Student: The target is a DUF357 domain-containing protein: MLFISMCKAYAEREMNRMKTIFQSLEPVDHEFYRFAENYYKDGLHFFEKEMFPEAFEAFIISWAYLDVCLKLGIINVPDELRHYFTV

The starting design is an antibody Fv, numbered sequentially along each chain: VH: QVQLVQSGAEVKKPGSSVKVSCKASGGTFSDYGFSWVRQAPGQGLEWMGWIWAASGKANYAQKFQGRVIITADESSNTAYMELNSLKSEDTAVYYCAKLDLEIVPGEGVIFTLIPSIWGQGTMVTVSS VL: DIVLTQTPLSLPVSLGDQASISCRSSQSPVHSNGNSFIHWYLQKPGQSPKLLIYKTSNRASGVPDRFSGSGSGTDFTLKISRVEAEDLGVYFCSQSRGFTSITFGAGTKLELK

Structure prediction before any mutation:
Amino acid sequence: MLFISMCKAYAEREMNRMKTIFQSLEPVDHEFYRFAENYYKDGLHFFEKEMFPEAFEAFIISWAYLDVCLKLGIINVPDELRHYFTV
Amino acid sequence: QVQLVQSGAEVKKPGSSVKVSCKASGGTFSDYGFSWVRQAPGQGLEWMGWIWAASGKANYAQKFQGRVIITADESSNTAYMELNSLKSEDTAVYYCAKLDLEIVPGEGVIFTLIPSIWGQGTMVTVSS
Amino acid sequence: DIVLTQTPLSLPVSLGDQASISCRSSQSPVHSNGNSFIHWYLQKPGQSPKLLIYKTSNRASGVPDRFSGSGSGTDFTLKISRVEAEDLGVYFCSQSRGFTSITFGAGTKLELK
């Protein structure tokens, strides 16, 4: 109930964050990166359907897979993006 | 299905090194993490470290830091564990295991590593 | 580092008995941040460990339904509703600290009386 009352603004903030991150990354051929991409796409779908709690969750999971990729050395991020991650 | 086949038993002298191989078949090797775990005779399981094949990034248990080197070779679909400066206490069966990583949504994001598929083990005996 | 404490260390049973094995984690049950899950393995004599239960309560493929896992916070339990001869061996619990390190319990030997 409380998450259903969360506004579009929270989901939109995470959507825009993930869009910025993906625009600056070079894709890699790894399942964790593919999971991150797929969760981002799911988030966009949920957002379009006005399912804002579901969109928010999908974007957070997408971010988590990218953070794992960074910490496992599967991706490198530009220094400008490092503040988005728990380094 | 993924299978892990390890190299054969070895007998080593103290002060020498051993390099155990773990060949993976099935699936996509570059997607995998591998953990090395040993078991001294009559003892429990002792985690040594892991590697993620795509990056070659490894992490080691404190006890083995400086003595163990874990590597992965995509061209042969093989992970390796090398243990240096062997002592009689290093006599054990050495296992490789494929790691599953799971991320579970909730109030926060939960991560867990699961050694899911194990090789058959490699006996390493260190004796003078 | 996580310490997993298994009890009992030895569990004598008769075939058909119910068996219960405990695993306690030194890792606090904080905000569910990667220390809420335990995994269970069976190692039969002369064999490598085999995954039985992952993420506390999920049976791995091919594992009979007489095995069940439960628990939360720092306290976890593996139960066998009716012990069969093929269930004899050593049971280990495992937990990771996020995706950085892995710990195993000392093991519980399930053996005939």

How does it sit?

Tutor: The structures and binding effects here are all model predictions, untested by any assay. Heavy CDR3 lays hydrophobic side chains along a target helix bearing Ile61, Ala64, Tyr65 and Val68. Heavy Trp50, heavy Trp52 and light Phe99 gather around target Leu72, while heavy Asp31 forms a salt bridge with target Arg34.

Student: What does the first step, light Thr100 to Gly in CDR3, do?

Tutor: It is predicted to be tolerated. Neither residue makes lasting contact with the target, and losing the hydrogen bond from heavy Lys57 to the target Lys71 backbone has no evident cost. The parent sequence, meaning the best design so far, stays unchanged.

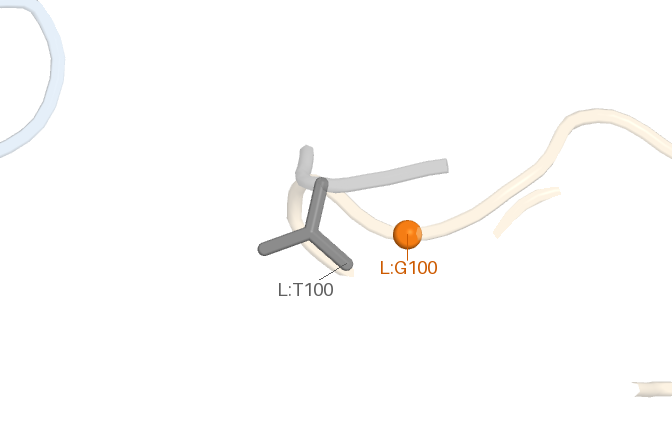
Light Thr100 to Gly, with the old side chain gray and the new residue orange; target residues, blue in close-ups, are too distant to appear. Here and below, any dashes link polar atoms that lie close in one sampled model; the description keeps to bonds found in a majority of the models.

Student: And heavy Asp31 to His, in CDR1?

Tutor: Computed binding goes down sharply. Asp pairs with target Arg34 and hydrogen-bonds to the backbone of target Glu31. His finds hydrogen bonds to target Asp29 and His30, but these apparently cannot make up for the salt bridge. Asp stays.

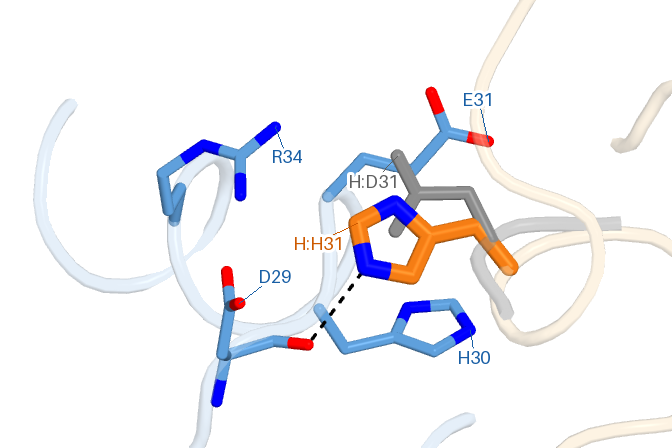
Heavy Asp31 to His, with target Asp29, His30, Glu31 and Arg34.

Student: What about heavy Trp52 to Leu, in CDR2?

Tutor: That is predicted to be severely damaging. Trp rests against target Phe32 and Leu72, whereas the Leu variant cannot be placed reliably. The broad ring probably fills space that Leu cannot, so Trp remains.

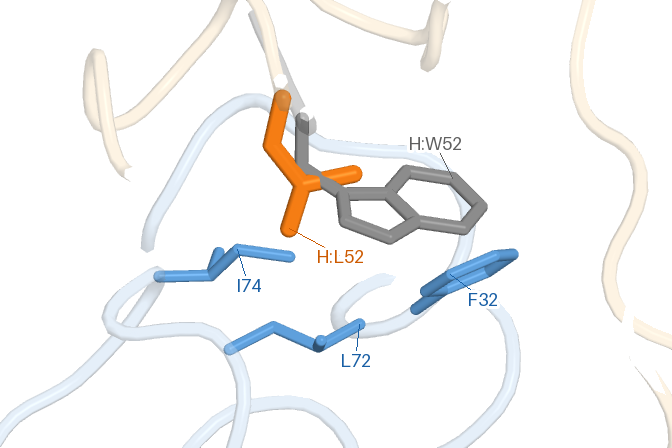
Heavy Trp52 to Leu, with target Phe32, Leu72 and Ile74.

Student: How does heavy Pro105 to Val, in CDR3, fare?

Tutor: It comes out ahead in the prediction. Val keeps proline's contacts with target Glu57 and Ile61 and adds Ile60. Its branched side chain may cover this hydrophobic part of the helix better. It enters the parent sequence.

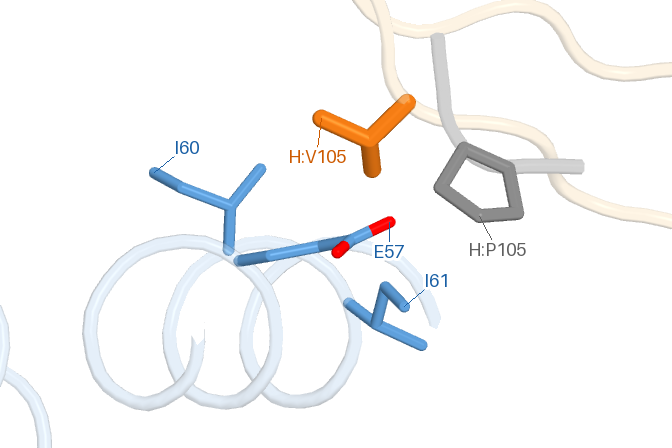
Heavy Pro105 to Val, with target Glu57, Ile60 and Ile61.

Student: And light Phe99 to Leu, in CDR3?

Tutor: This replacement is predicted to strengthen binding, and it is kept. Both residues touch target Val68, Lys71 and Leu72, so the contacts alone do not explain the gain. The smaller hydrophobic side chain may simply fit more comfortably.

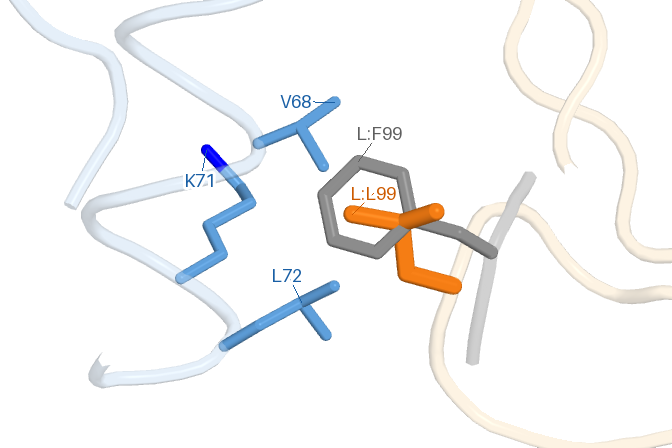
Light Phe99 to Leu, with target Val68, Lys71 and Leu72.

Student: What does light Thr100 to Gly do with that Leu beside it?

Tutor: Computed binding again stays level. Neither Thr nor Gly engages the target consistently, suggesting that this side chain contributes little. Thr is retained.

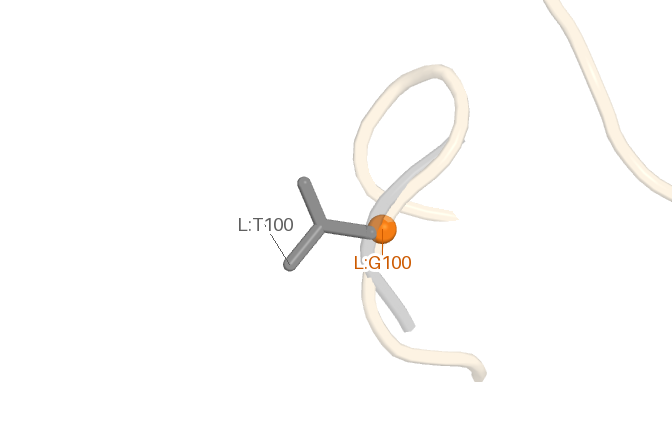
Light Thr100 to Gly, with no target residue near enough to draw.

Student: What happens with heavy Leu101 to Lys, in CDR3?

Tutor: It gives a far poorer predicted binder. Leu nestles among target Phe32, Tyr65 and Val68; with Lys, no dependable binding arrangement emerges. Burying a charge among these hydrophobic groups is probably costly, because Lys must shed water without gaining a partner. Leu stays.

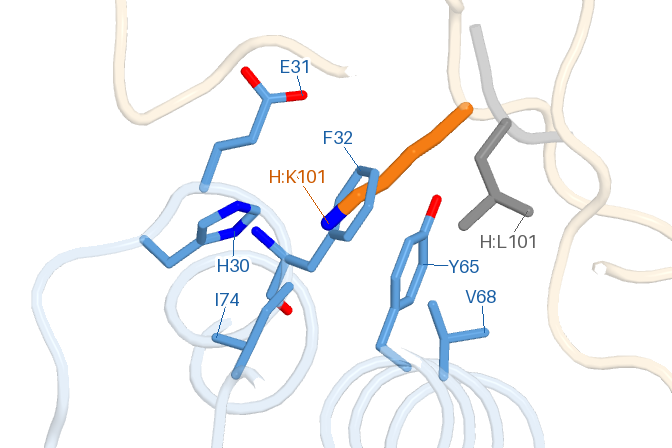
Heavy Leu101 to Lys, overlaid on the earlier design's pose, with target residues including Phe32, Tyr65 and Val68.

Student: And heavy Asp31 to Tyr?

Tutor: It is predicted to weaken binding, so it is dropped. Tyr hydrogen-bonds to target Asp29 and Arg34 and lies against His30 and Glu31. A neutral hydrogen bond to Arg34 seems an incomplete substitute for Asp's charge pairing.

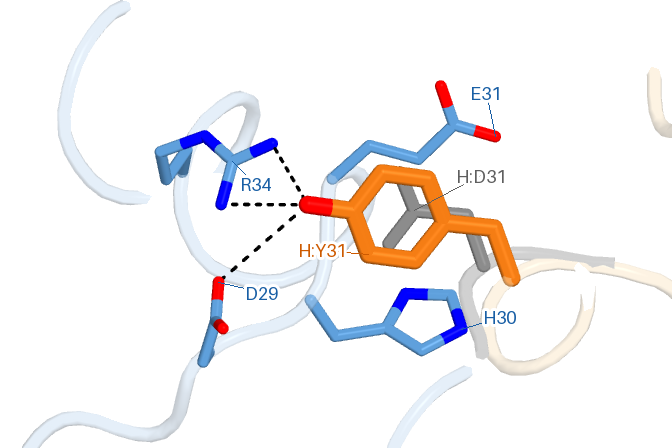
Heavy Asp31 to Tyr, with target Asp29, His30, Glu31 and Arg34.

Student: What about heavy Asp31 to Asn together with heavy Ser55 to Ala, in CDR2?

Tutor: The pair comes out far behind in the prediction. Asn keeps the hydrogen bond to the target Glu31 backbone but loses the salt bridge. Ala still touches target Gly73 but lacks the hydroxyl that bonds to the Leu72 backbone. Heavy Lys57 also slips off target Leu72, while heavy Ser30 takes over a backbone hydrogen bond to target His30. The cost cannot be divided between the replacements, and neither is kept.

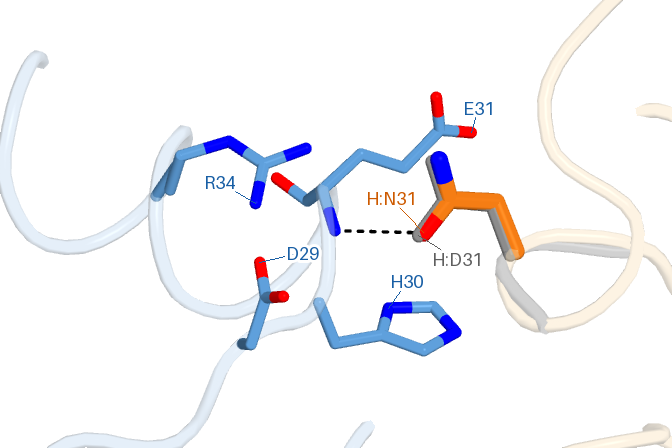
Heavy Asp31 to Asn, with target Asp29, His30, Glu31 and Arg34.

Student: How about heavy Ala54 to Leu, in CDR2?

Tutor: It is predicted to be tolerated, without a gain. Ala only grazes target His30 and Ile74, while Leu makes fuller contact with His30. Extra bulk against this loop residue seems to add little, and Ala stays.

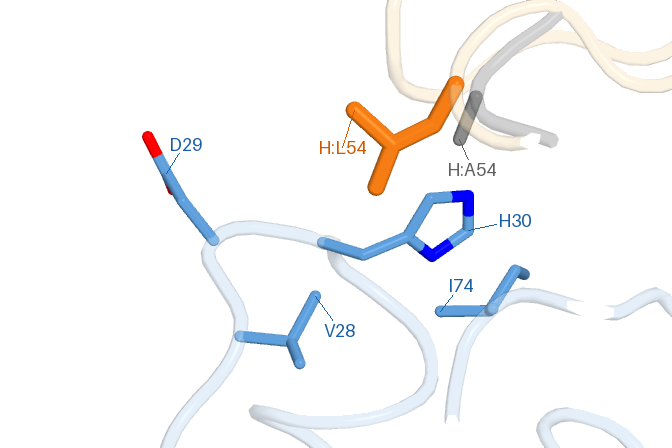
Heavy Ala54 to Leu, with target Val28, Asp29, His30 and Ile74.

Student: And heavy Asp31 to Asn combined with heavy Ile103 to Leu, in CDR3?

Tutor: Computed binding goes down, and both are set aside. Asn again lacks the salt bridge. Ile touches target Ala64 and Tyr65, whereas Leu touches Ile61 and Tyr65. Nearby, heavy Val109 gains target Ala64 and heavy Val105 loses target Ile60. The missing charge is a plausible cause, shared by every heavy Asp31 replacement, but this step does not isolate it.

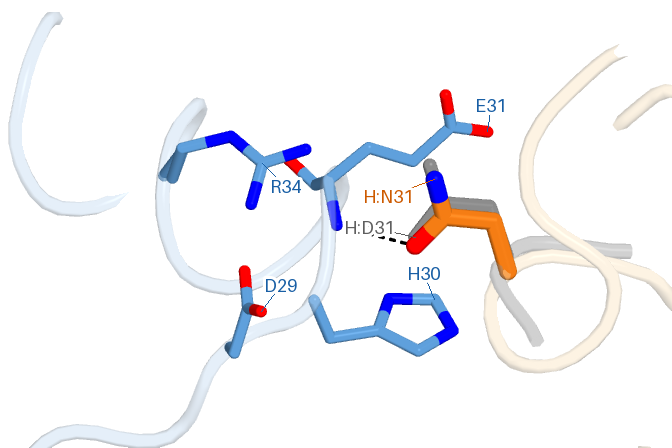
Heavy Asp31 to Asn, beside target Asp29, His30, Glu31 and Arg34.

Student: What of heavy Ala58 to Thr in CDR2, with heavy Phe111 to Tyr in CDR3?

Tutor: Together they are predicted to be advantageous, and both join the parent sequence. Tyr preserves Phe's contacts with target Ala64 and Val68 and adds a hydrogen bond to Asp67. A ring tipped with a hydroxyl suits a hydrophobic patch with an acidic edge. Neither Ala nor Thr at heavy position 58 holds a target contact, so Tyr is the likelier contributor, though it is not tested alone.

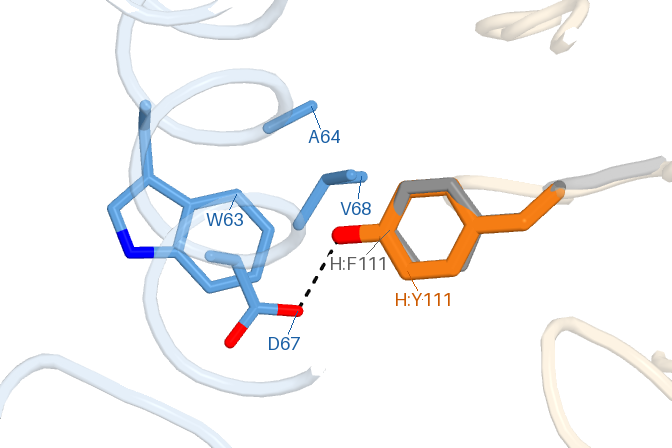
Heavy Phe111 to Tyr, with target Trp63, Ala64, Asp67 and Val68.

Student: And heavy Val109 to Ile, in CDR3?

Tutor: Predicted binding is essentially unchanged. Val touches target Trp63, and Ile also reaches Ile60 and Ala64. However, heavy Tyr111 loses target Ala64, so the packing may be merely redistributed. Val remains.

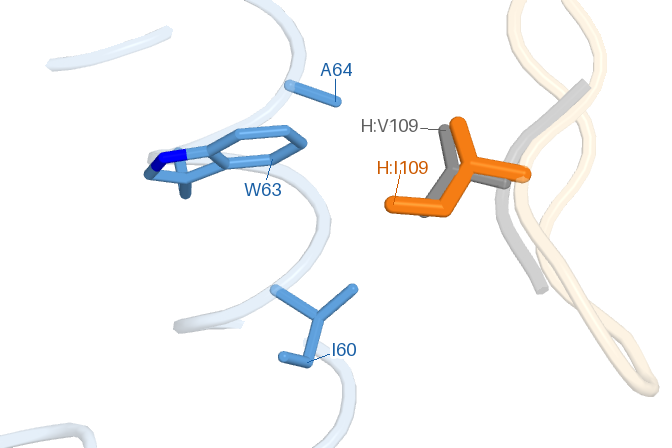
Heavy Val109 to Ile, with target Ile60, Trp63 and Ala64.

Student: What does heavy Trp50 to Tyr do in CDR2?

Tutor: It comes out about even in the prediction. Trp leans on target Leu72, which Tyr only brushes, and heavy Lys57 loses its hydrogen bond to target Lys71. These contacts appear less critical than those of heavy Trp52. The parent sequence keeps Trp.

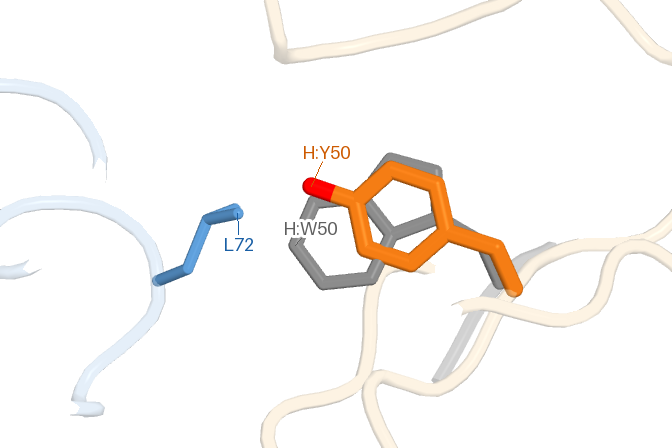
Heavy Trp50 to Tyr, with target Leu72.

Student: And heavy Lys57 to Arg, in the same loop?

Tutor: It is predicted to be tolerated, with no advantage, so Lys stays. Both long, positive side chains hydrogen-bond to the target Lys71 backbone and lie against Leu72, which probably makes them interchangeable.

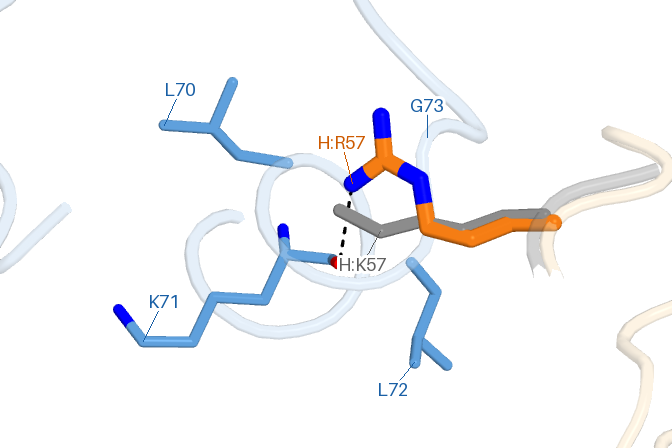
Heavy Lys57 to Arg, with target Leu70, Lys71, Leu72 and Gly73.

Student: Which design is best overall?

Tutor: The one carrying heavy Ala58 to Thr, heavy Pro105 to Val, heavy Phe111 to Tyr and light Phe99 to Leu. It is a far better predicted binder than the start, with a confidently modelled interface. Its sequence is: VH: QVQLVQSGAEVKKPGSSVKVSCKASGGTFSDYGFSWVRQAPGQGLEWMGWIWAASGKTNYAQKFQGRVIITADESSNTAYMELNSLKSEDTAVYYCAKLDLEIVVGEGVIYTLIPSIWGQGTMVTVSS VL: DIVLTQTPLSLPVSLGDQASISCRSSQSPVHSNGNSFIHWYLQKPGQSPKLLIYKTSNRASGVPDRFSGSGSGTDFTLKISRVEAEDLGVYFCSQSRGLTSITFGAGTKLELK

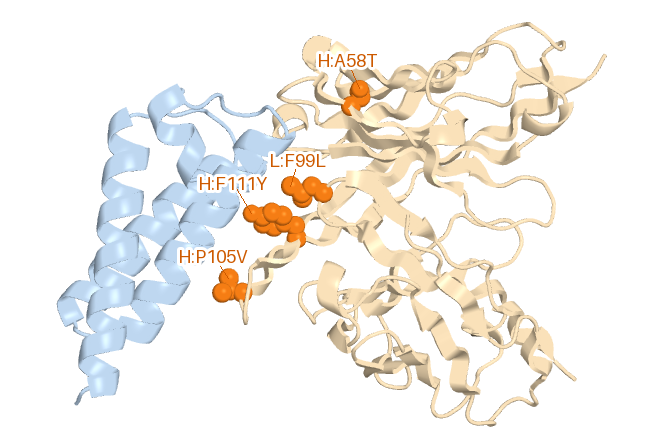
The whole final complex, with the target pale blue, the binder pale orange and side chains that differ from the start as orange spheres.

Student: So what does this target want from a binder?

Tutor: The predictions favor hydrophobic cover over target Phe32 and the helix from Ile60 to Leu72. That means a large aromatic at heavy 52, Leu at heavy 101 and light 99, and Val at heavy 105. At the edges, they favor Asp at heavy 31 to pair with target Arg34, and probably Tyr at heavy 111 to reach target Asp67. Ser at heavy 55 may be worth keeping, though its role is not isolated.

They argue against removing the charge at heavy 31, shrinking heavy Trp52 to Leu, or putting a charge at heavy 101. Extra contact alone, as at heavy 54 and 109, need not raise computed binding.